# Sm D2 minibinder: interface variant notes

Target, small nuclear ribonucleoprotein Sm D2: MSLLNKPKSEMTPEELQKREEEEFNTGPLSVLTQSVKNNTQVLINCRNNKKLLGRVKAFDRHCNMVLENVKEMWTEVPKSGKGRKKSKPVNKDRYISKMFLRGDSVIVVLRNPLIAGK

Starting minibinder, the first template: SSISEELYKEAKRLIEKLIELLEKLPPDYHFPLVIDSDFSNKEYLEYYKIFLKRAEEAVKEDDIEYLKQIIQVLRQLVEVFEEAVEEEENQ

Here is the predicted structure of the unmutated complex.
């Protein structure tokens, strides 16, 4: 039975511990947990229209995290002309050896899609 | 509890260490830690206050798991700031 649907005030200490485990086994926290445990990459969509592909070294329940070997990716439209933008978007990236990501910048955390998809 | 108080002392020590390291860096130092290039030394100090406030609340709630989580985040941050200070002192 899923403890995620039961009020915490009605739980025994054992139920509270199991609820914590369910939260870490589902959703974005489970992806972060597995990245730390298995040294695997995650893909993170951020509010500033950037995507991060990297390994999680540490994180908290608010999704504040330290990442390493990060490829930061985004798209730009060149602004060389006046008025309306006319150019095709250009894909950009950069490498960041280690970084801190505020949890309030995270939209979604996904497993590395190259592993999940064929 | 005694466990949460010990963990809080460690979290506070790490936050104080981060502040000490930040003071050794130039005020306009660019941090590779931040996805947003607008983060300054002042904004990092404000963010550390959030960690401290959350740690204080976690002690009151005896939230041992949260305290363990932020200690790991803070330890990783200390490593990054120590490397940054070391690089600046070698220039």
């Amino acid at each position: 039975m899923s403890l995620l649907n039961k009020p915490k005030s009605e739980m025994t200490p054992e139920e509270l511990q199991k609820r914590e485990e369910e939260e870490f086994n589902t959703g974005p926290l489970s992806v972060l947990t597995q990245s730390v445990k298995n040294n695997t990459q995650v893909l993170i969509n951020c509010r500033n229209n950037k995507k991060l592909l990297g390994r999680v070294k540490a994180f908290d329940r608010h999704c504040n995290m330290v990442l390493e070997n990060v490829k930061e990716m985004w798209t730009e439209v060149p602004k060389s002309g006046k008025g309306r933008k006319k150019s095709k978007p250009v894909n950009k990236d950069r490498y960041i050896s280690k970084m801190f990501l505020r949890g309030d910048s995270v939209i979604v955390v996904l497993r590395n899609p190259l592993i999940a998809g064929k | 509890s005694s466990i949460s108080e010990e963990l809080y002392k460690e979290a506070k020590r790490l936050i104080e260490k981060l502040i000490e390291l930040l003071e050794k860096l130039p005020p306009d130092y660019h941090f590779p830690l931040v996805i947003d290039s607008d983060f300054s030394n002042k904004e990092y100090l404000e963010y550390y206050k959030i960690f401290l406030k959350r740690a204080e609340e976690a002690v009151k709630e005896d939230d041992i798991e949260y305290l363990k989580q932020i200690i790991q985040v803070l330890r990783q941050l200390v490593e990054v700031f120590e490397e940054a200070v070391e690089e600046e002192e070698n220039q």

Every structure on this page was modelled, and every binding effect described is a computational prediction, not a measurement.

## P32I + L33Q

Both mutations fell in the binder's loop before helix 2. In the template, Pro32 sat lightly against the target's Ile96, Lys98 and Met99. Leu33 packed against target Met99 and Phe100 and shared a backbone hydrogen bond with Phe100.

For the binder carrying P32I and L33Q, association with the target was predicted to be disfavored relative to the running best, so the template stayed. Ile32 moved onto target Arg94, while Gln33 kept only Met99. Binder Tyr66 gained a hydrogen bond to target His62. Contacts were exchanged rather than simply lost, and they do not show which mutation was responsible.

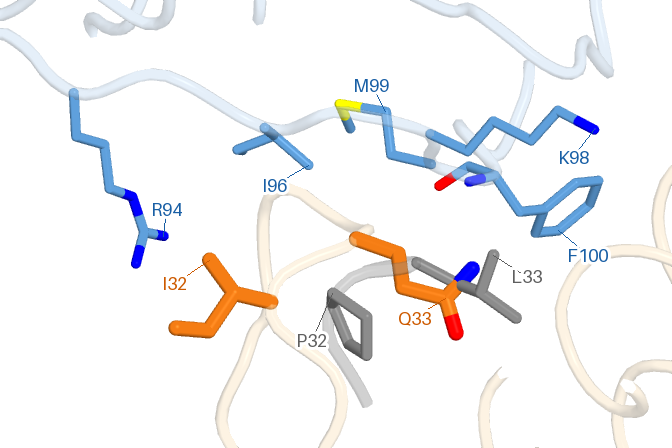
P32I and L33Q, with the old side chains in gray, the new ones in orange and target residues Arg94, Ile96, Lys98, Met99 and Phe100 in blue. Each close-up shows one of several predicted models, with close polar atoms joined by dashes; the description keeps to bonds found in a majority of the models.

## R54Q + Q76W

Arg54, on binder helix 2, packed against the target's His62. Gln76, on helix 3, lay over target Lys57 and Val66 and hydrogen-bonded to Lys98.

R54Q and Q76W together were predicted to weaken binding to the target by a large margin, and the template was kept. The model gave no reliable placement for this variant, so its new contacts cannot be read. Tryptophan is much bulkier than glutamine and may not have fitted at position 76, though the loss of Arg54's charge could also have mattered.

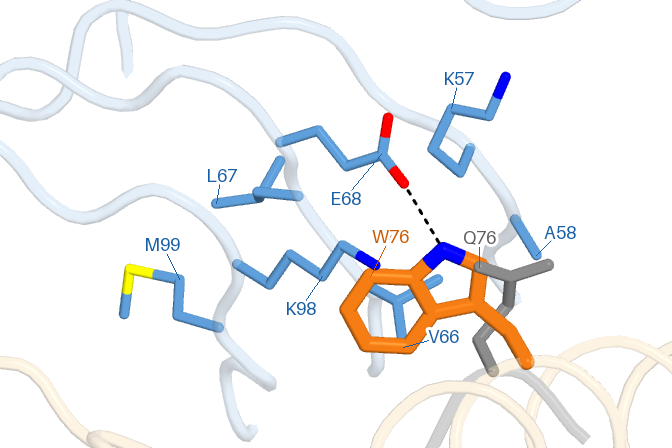
Q76W, near target residues Lys57, Ala58, Val66, Leu67, Glu68, Lys98 and Met99.

## F51L + R54N

This variant changed two helix 2 residues. Phe51 packed on the target's Asn64 and Phe100, and Arg54 again covered target His62.

Entry F51L + R54N — predicted effect: strongly unfavorable for binding. The template did not change. Here too the binder could not be placed with confidence, leaving no dependable contacts to compare. Both replacements were smaller than the originals, one giving up an aromatic ring and the other a positive charge. Reduced packing is a plausible reason, but the pair does not separate the two effects.

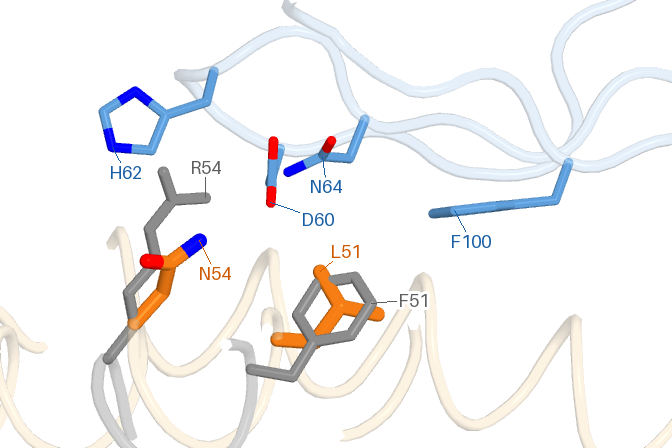
F51L and R54N, with target residues Asp60, His62, Asn64 and Phe100.

## V73Y + Q76Y

Both positions lie on binder helix 3. Val73 packed against the target's Ala58 and Phe59; Gln76 touched target Lys57 and Val66 and hydrogen-bonded to Lys98.

Following V73Y and Q76Y, the binder–target complex showed severely impaired binding in the prediction, and the template was retained. No trustworthy pose emerged. Two large aromatic side chains had replaced a small one and a medium one, so crowding along this helix is a reasonable inference. Which tyrosine did more harm is unknown.

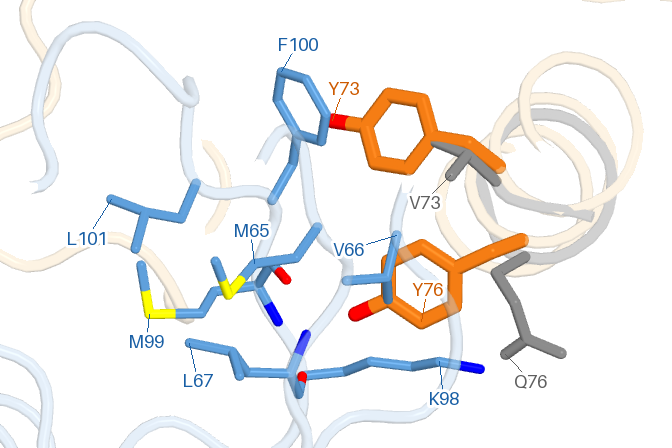
V73Y and Q76Y, laid onto the earlier design's pose, with target residues Met65, Val66, Leu67, Lys98, Met99, Phe100 and Leu101.

## F39H + D63N

Phe39, in the loop leading to helix 2, packed on the target's Arg102. Asp63, in the loop before helix 3, formed a salt bridge with target Arg61.

For the binder carrying F39H and D63N, association with the target was predicted to be disfavored relative to the running best, and the template stood. His39 held no steady contact, and Asn63 only brushed Arg61. Binder Tyr48 gained packing on target Phe100, but Leu33 lost its backbone hydrogen bond there. Asparagine carries no charge and cannot form the salt bridge, which probably contributed, alongside the lost Phe39 contact.

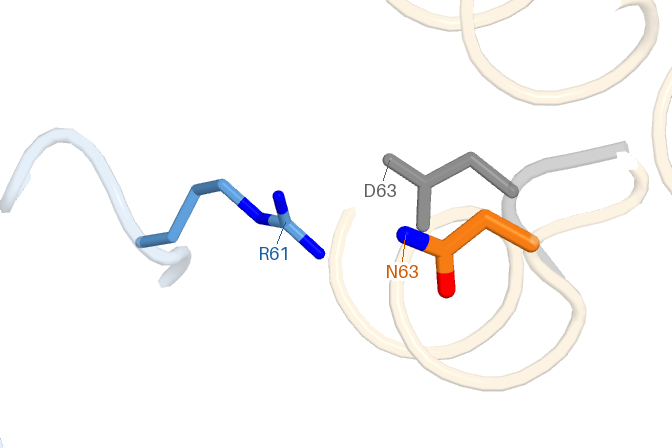
D63N, with target residue Arg61.

## L33Q + D36G

L33Q was tried again with a new partner. Leu33 packed on the target's Met99 and Phe100 and shared the backbone hydrogen bond with Phe100; Asp36, in the same loop, had no steady target contact.

L33Q and D36G together were predicted to strengthen binding to the target, and this variant became the new template. Gln33 now lightly met target Glu72 and Phe100, and Gly36 came near Asn48. Around them, binder Val34 packed on target Leu101, Ile35 gave up Leu52 and Leu101 for Arg47, and Tyr47 added packing on Asn64. Glycine removed both bulk and a negative charge, which may have helped the loop settle differently. The pair does not isolate either mutation.

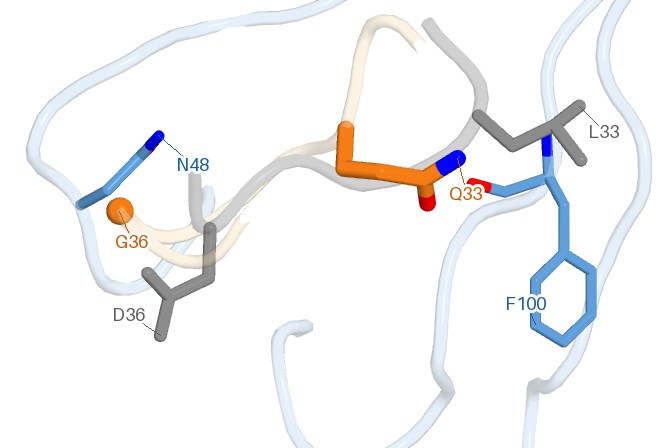
L33Q and D36G, with the old binder laid onto the new pose, and target residues Asn48 and Phe100.

## Q33M + Q69M

In the new template, Gln33 made light contact with the target's Glu72 and Phe100. Gln69, on helix 3, packed on target Asp60, and its side chain hydrogen-bonded to the backbone of Arg61.

Entry Q33M + Q69M — predicted effect: strongly unfavorable for binding. The template remained in place. Met33 packed on target Ile96 and Met99, and Met69 spread over Phe24, Phe59, Asp60 and Arg61. Ile35 regained Leu52 and added Met99 but lost Arg47, while Pro32 and Val34 lost their packing on Ile96 and Leu101. Methionine's side chain could not replace Gln69's hydrogen bond, a likely part of the cost despite the added greasy contact.

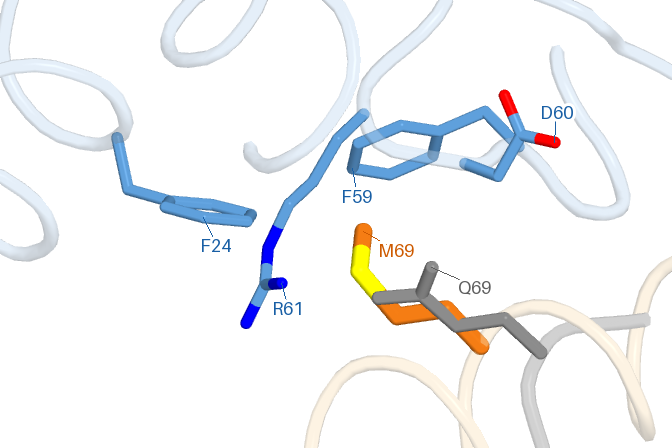
Q69M, with target residues Phe24, Phe59, Asp60 and Arg61.

## P32G + R54Q

Pro32 packed on the target's Ile96 in the template, and Arg54 on His62.

Following P32G and R54Q, the binder–target complex showed severely impaired binding in the prediction, so the template was not replaced. Gly32 made a backbone hydrogen bond to target Arg94, while Gln54 stayed only lightly in touch with His62 and Asn64. Val34 lost Leu101, and Ile35 lost Arg47 and Ser105. Glycine has no side chain to pack on Ile96, and glutamine lacks arginine's charge; either change could have contributed.

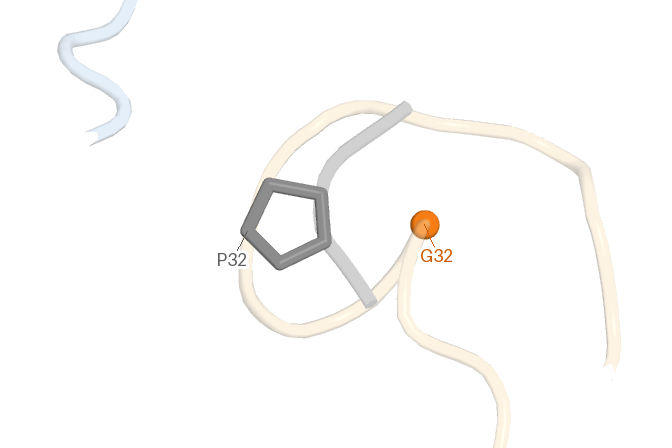
P32G, with the old binder laid onto the new pose; no target residue lies close enough to be drawn.

## I35L + Y47Q

Ile35, in the loop, packed on the target's Cys46, Arg47, Asn48 and Ser105. Tyr47, on helix 2, packed on target Asn64, Phe100 and Arg102 and hydrogen-bonded to Asn64.

For the binder carrying I35L and Y47Q, association with the target was predicted to be favored over the running best, and the variant became the template. Leu35 kept only Ser105, and Gln47 only Phe100. The modelled contacts therefore shrank while the prediction improved, and they do not explain the gain.

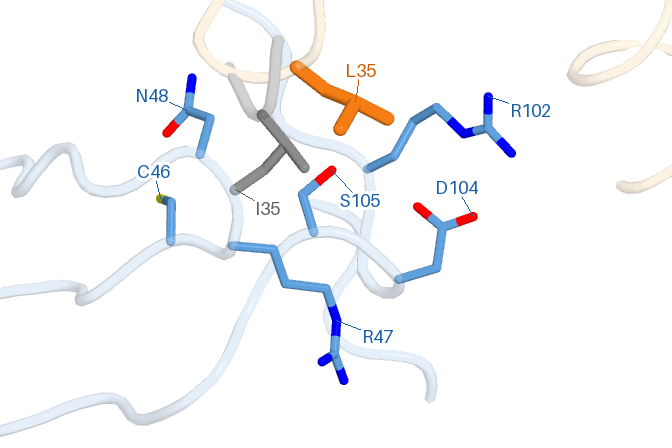
I35L, with target residues Cys46, Arg47, Asn48, Arg102, Asp104 and Ser105.

## D63P + Q72R

Asp63 held its salt bridge with the target's Arg61. Gln72, on helix 3, grazed target Ala58.

D63P and Q72R together were predicted to weaken binding to the target by a large margin, and the template carried on unchanged. The modelled pose was too uncertain to give contacts. Proline is uncharged, so it could not have paired with Arg61; that loss is a plausible contributor, although Q72R also placed a large, charged side chain on helix 3.

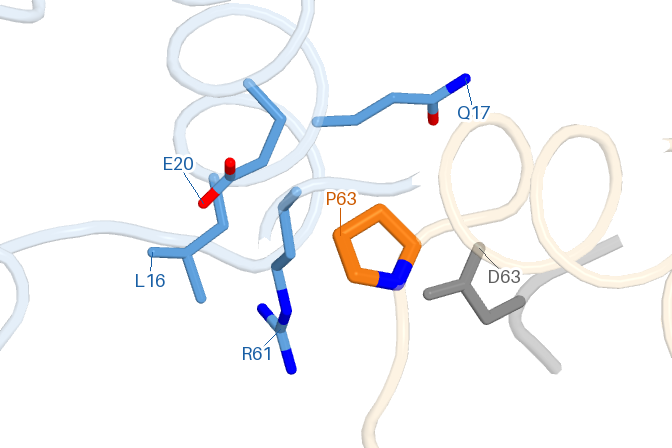
D63P, with target residues Leu16, Gln17, Glu20 and Arg61.

## Q33K + L77I

Gln33 lightly touched the target's Arg94 and Met99. Leu77, on helix 3, packed on target Val66 and Phe100.

Entry Q33K + L77I — predicted effect: neutral for binding. The existing template was kept. Lys33 formed a backbone hydrogen bond to target Arg94, and Ile77 retained Phe100 but not Val66. Isoleucine is as greasy as leucine and similar in size, which may be why the exchange cost little.

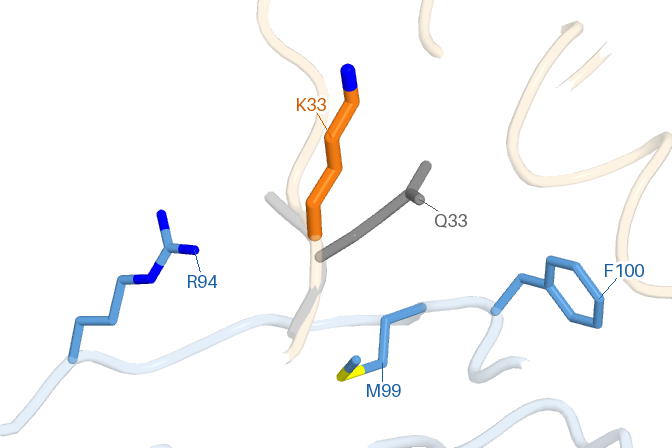
Q33K, with target residues Arg94, Met99 and Phe100.

## Q47M + R54Q

Both mutations were on helix 2, where Gln47 packed on the target's Phe100 and Arg54 on His62.

Following Q47M and R54Q, the binder–target complex showed severely impaired binding in the prediction, and the template held. Yet Met47 still packed on Phe100 and Gln54 on His62. Tyr66 gained a hydrogen bond to His62 and lost its packing on Asp60. These contacts do not account for so large a drop; the missing positive charge at position 54 is one possible factor.

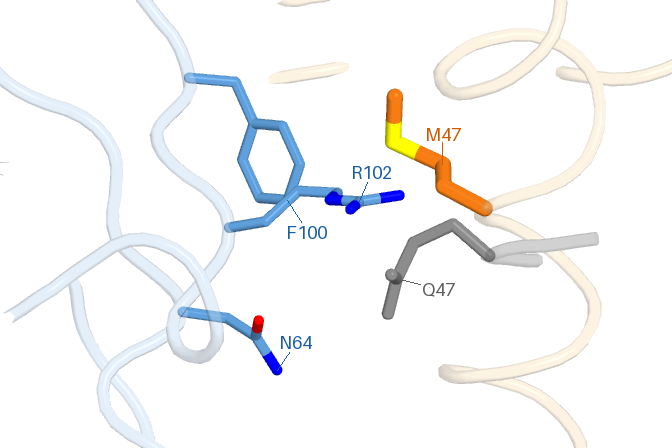
Q47M, with target residues Asn64, Phe100 and Arg102.

## P32I + V34A

Both loop residues touched the target lightly in the template: Pro32 at Arg94 and Ile96, Val34 at Met99.

For the binder carrying P32I and V34A, association with the target was predicted to be on par with the running best, and the template stayed. Ile32 remained lightly against Arg94, Ala34 shifted to a light contact with Phe100, and Leu35 gained packing on Leu52. Since neither original side chain was heavily engaged, little may have been at stake.

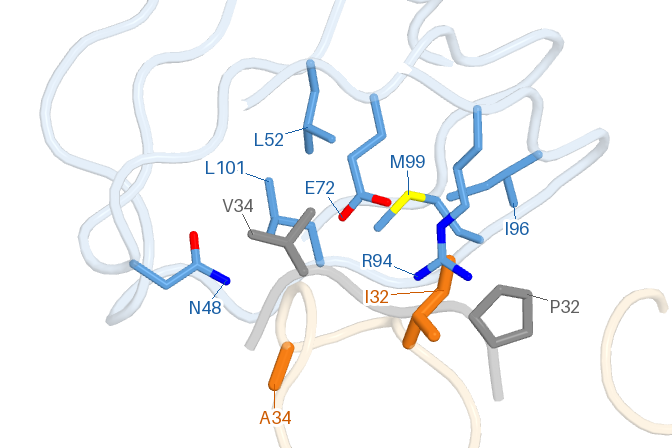
P32I and V34A, with target residues Asn48, Leu52, Glu72, Arg94, Ile96, Met99 and Leu101.

## R54K + D63L

Arg54 packed on the target's His62, and Asp63 formed the salt bridge with Arg61.

R54K and D63L together were predicted to weaken binding to the target by a large margin, leaving the template as it was. Lys54 still packed on His62. Leu63 packed instead on target Glu20, and Tyr66 gained a backbone hydrogen bond to Glu20. Leucine cannot pair with Arg61's charge, a probable contributor, though the effect of R54K was not isolated.

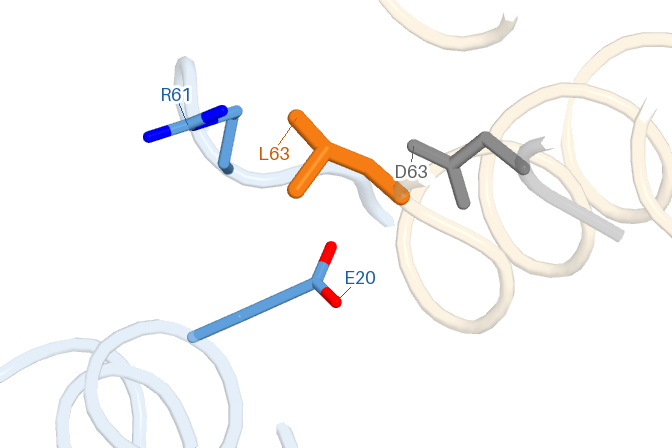
D63L, with target residues Glu20 and Arg61.

## L35A + E79K

Leu35 packed on the target's Ser105. Glu79, on helix 3, formed a salt bridge with target Lys98.

Entry L35A + E79K — predicted effect: neutral for binding. The template was retained. Ala35 gained a backbone hydrogen bond to Asn48 and packing on Lys50, while Lys79 stayed only loosely near Lys98. Placing like charges together would be expected to cost something, so the new loop contacts may have offset it.

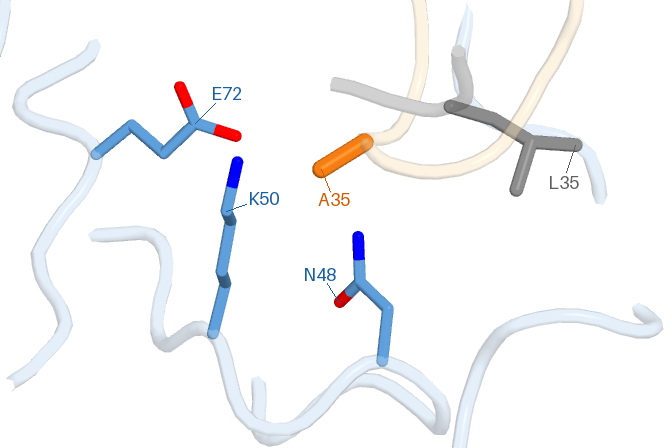
L35A, with the old binder laid onto the new pose, and target residues Asn48, Lys50 and Glu72.

## Y44W + V80M

Tyr44, on helix 2, only lightly met the target's Phe100. Val80, on helix 3, packed on target Lys98.

Following Y44W and V80M, the binder–target complex showed improved binding in the prediction, and this variant became the template. Trp44 packed firmly on Phe100, and Met80 covered both Lys98 and Met99. In the loop, Gln33 gained a backbone hydrogen bond to Arg94, and Val34 gained one to Lys50 along with packing there; Phe51 lost Asn64. The larger greasy side chains probably helped by covering more of the target, though their separate shares are unknown.

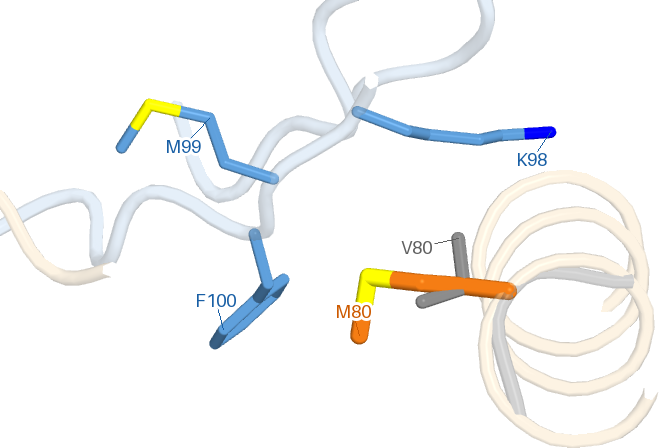
V80M, with the old binder laid onto the new pose, and target residues Lys98, Met99 and Phe100.

## Overall best design

The Y44W + V80M variant finished as the overall best, also carrying L33Q, D36G, I35L and Y47Q. It was predicted to bind far better than the starting design, with a confidently modelled interface.

Final minibinder: SSISEELYKEAKRLIEKLIELLEKLPPDYHFPQVLGSDFSNKEWLEQYKIFLKRAEEAVKEDDIEYLKQIIQVLRQLVEMFEEAVEEEENQ

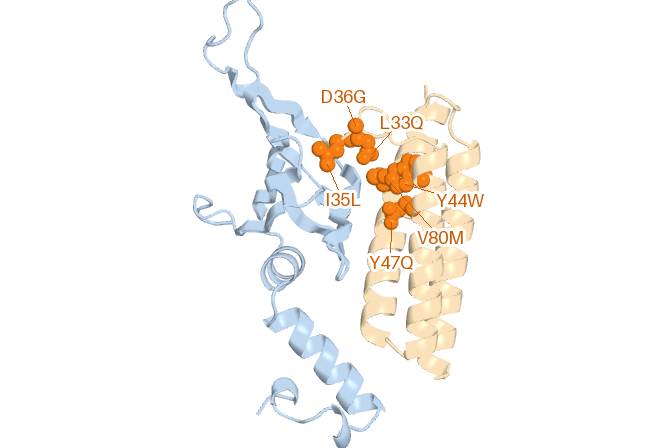
The whole final complex, with the target in pale blue, the binder in pale orange and the side chains that differ from the start as orange spheres.

## What this target wants from a binder

The predictions favored a negative charge at binder position 63, facing target Arg61. Asparagine, proline and leucine there all appeared in losing variants, though always with a second mutation. Arg54, over target His62, looked similarly sensitive: glutamine, asparagine and lysine all came in strongly disfavored pairs, but none was tested alone.

On helix 3, the predictions favored keeping Gln69 and Gln76, whose polar side chains hydrogen-bond to the backbone of target Arg61 and to Lys98. Methionine at 69 and bulky aromatics at 76 came with large predicted losses. Val73 fits against target Ala58 and Phe59, and the variant with tyrosine there fared badly. Position 77 wants a greasy side chain, with leucine and isoleucine both appearing acceptable.

Target Phe100 rewards a broad greasy surface, supplied in the final model by Phe39, Trp44, Phe51 and Leu77, with Gln47 also packing there. Size helped at positions 44 and 80 as a pair, but bulk was no general remedy.

The loop from 32 to 36 was more forgiving. Glutamine or lysine at 33, alanine at 34 and leucine or alanine at 35 all appeared in variants that held or improved the prediction, and glycine at 36 came with a gain. Glycine at 32 is a riskier choice, though it was tried only alongside R54Q. The safest reading is to preserve the charged and polar partners of Arg61 and Lys98, add greasy cover near Phe100 and Met99, and avoid large aromatics at 73 and 76.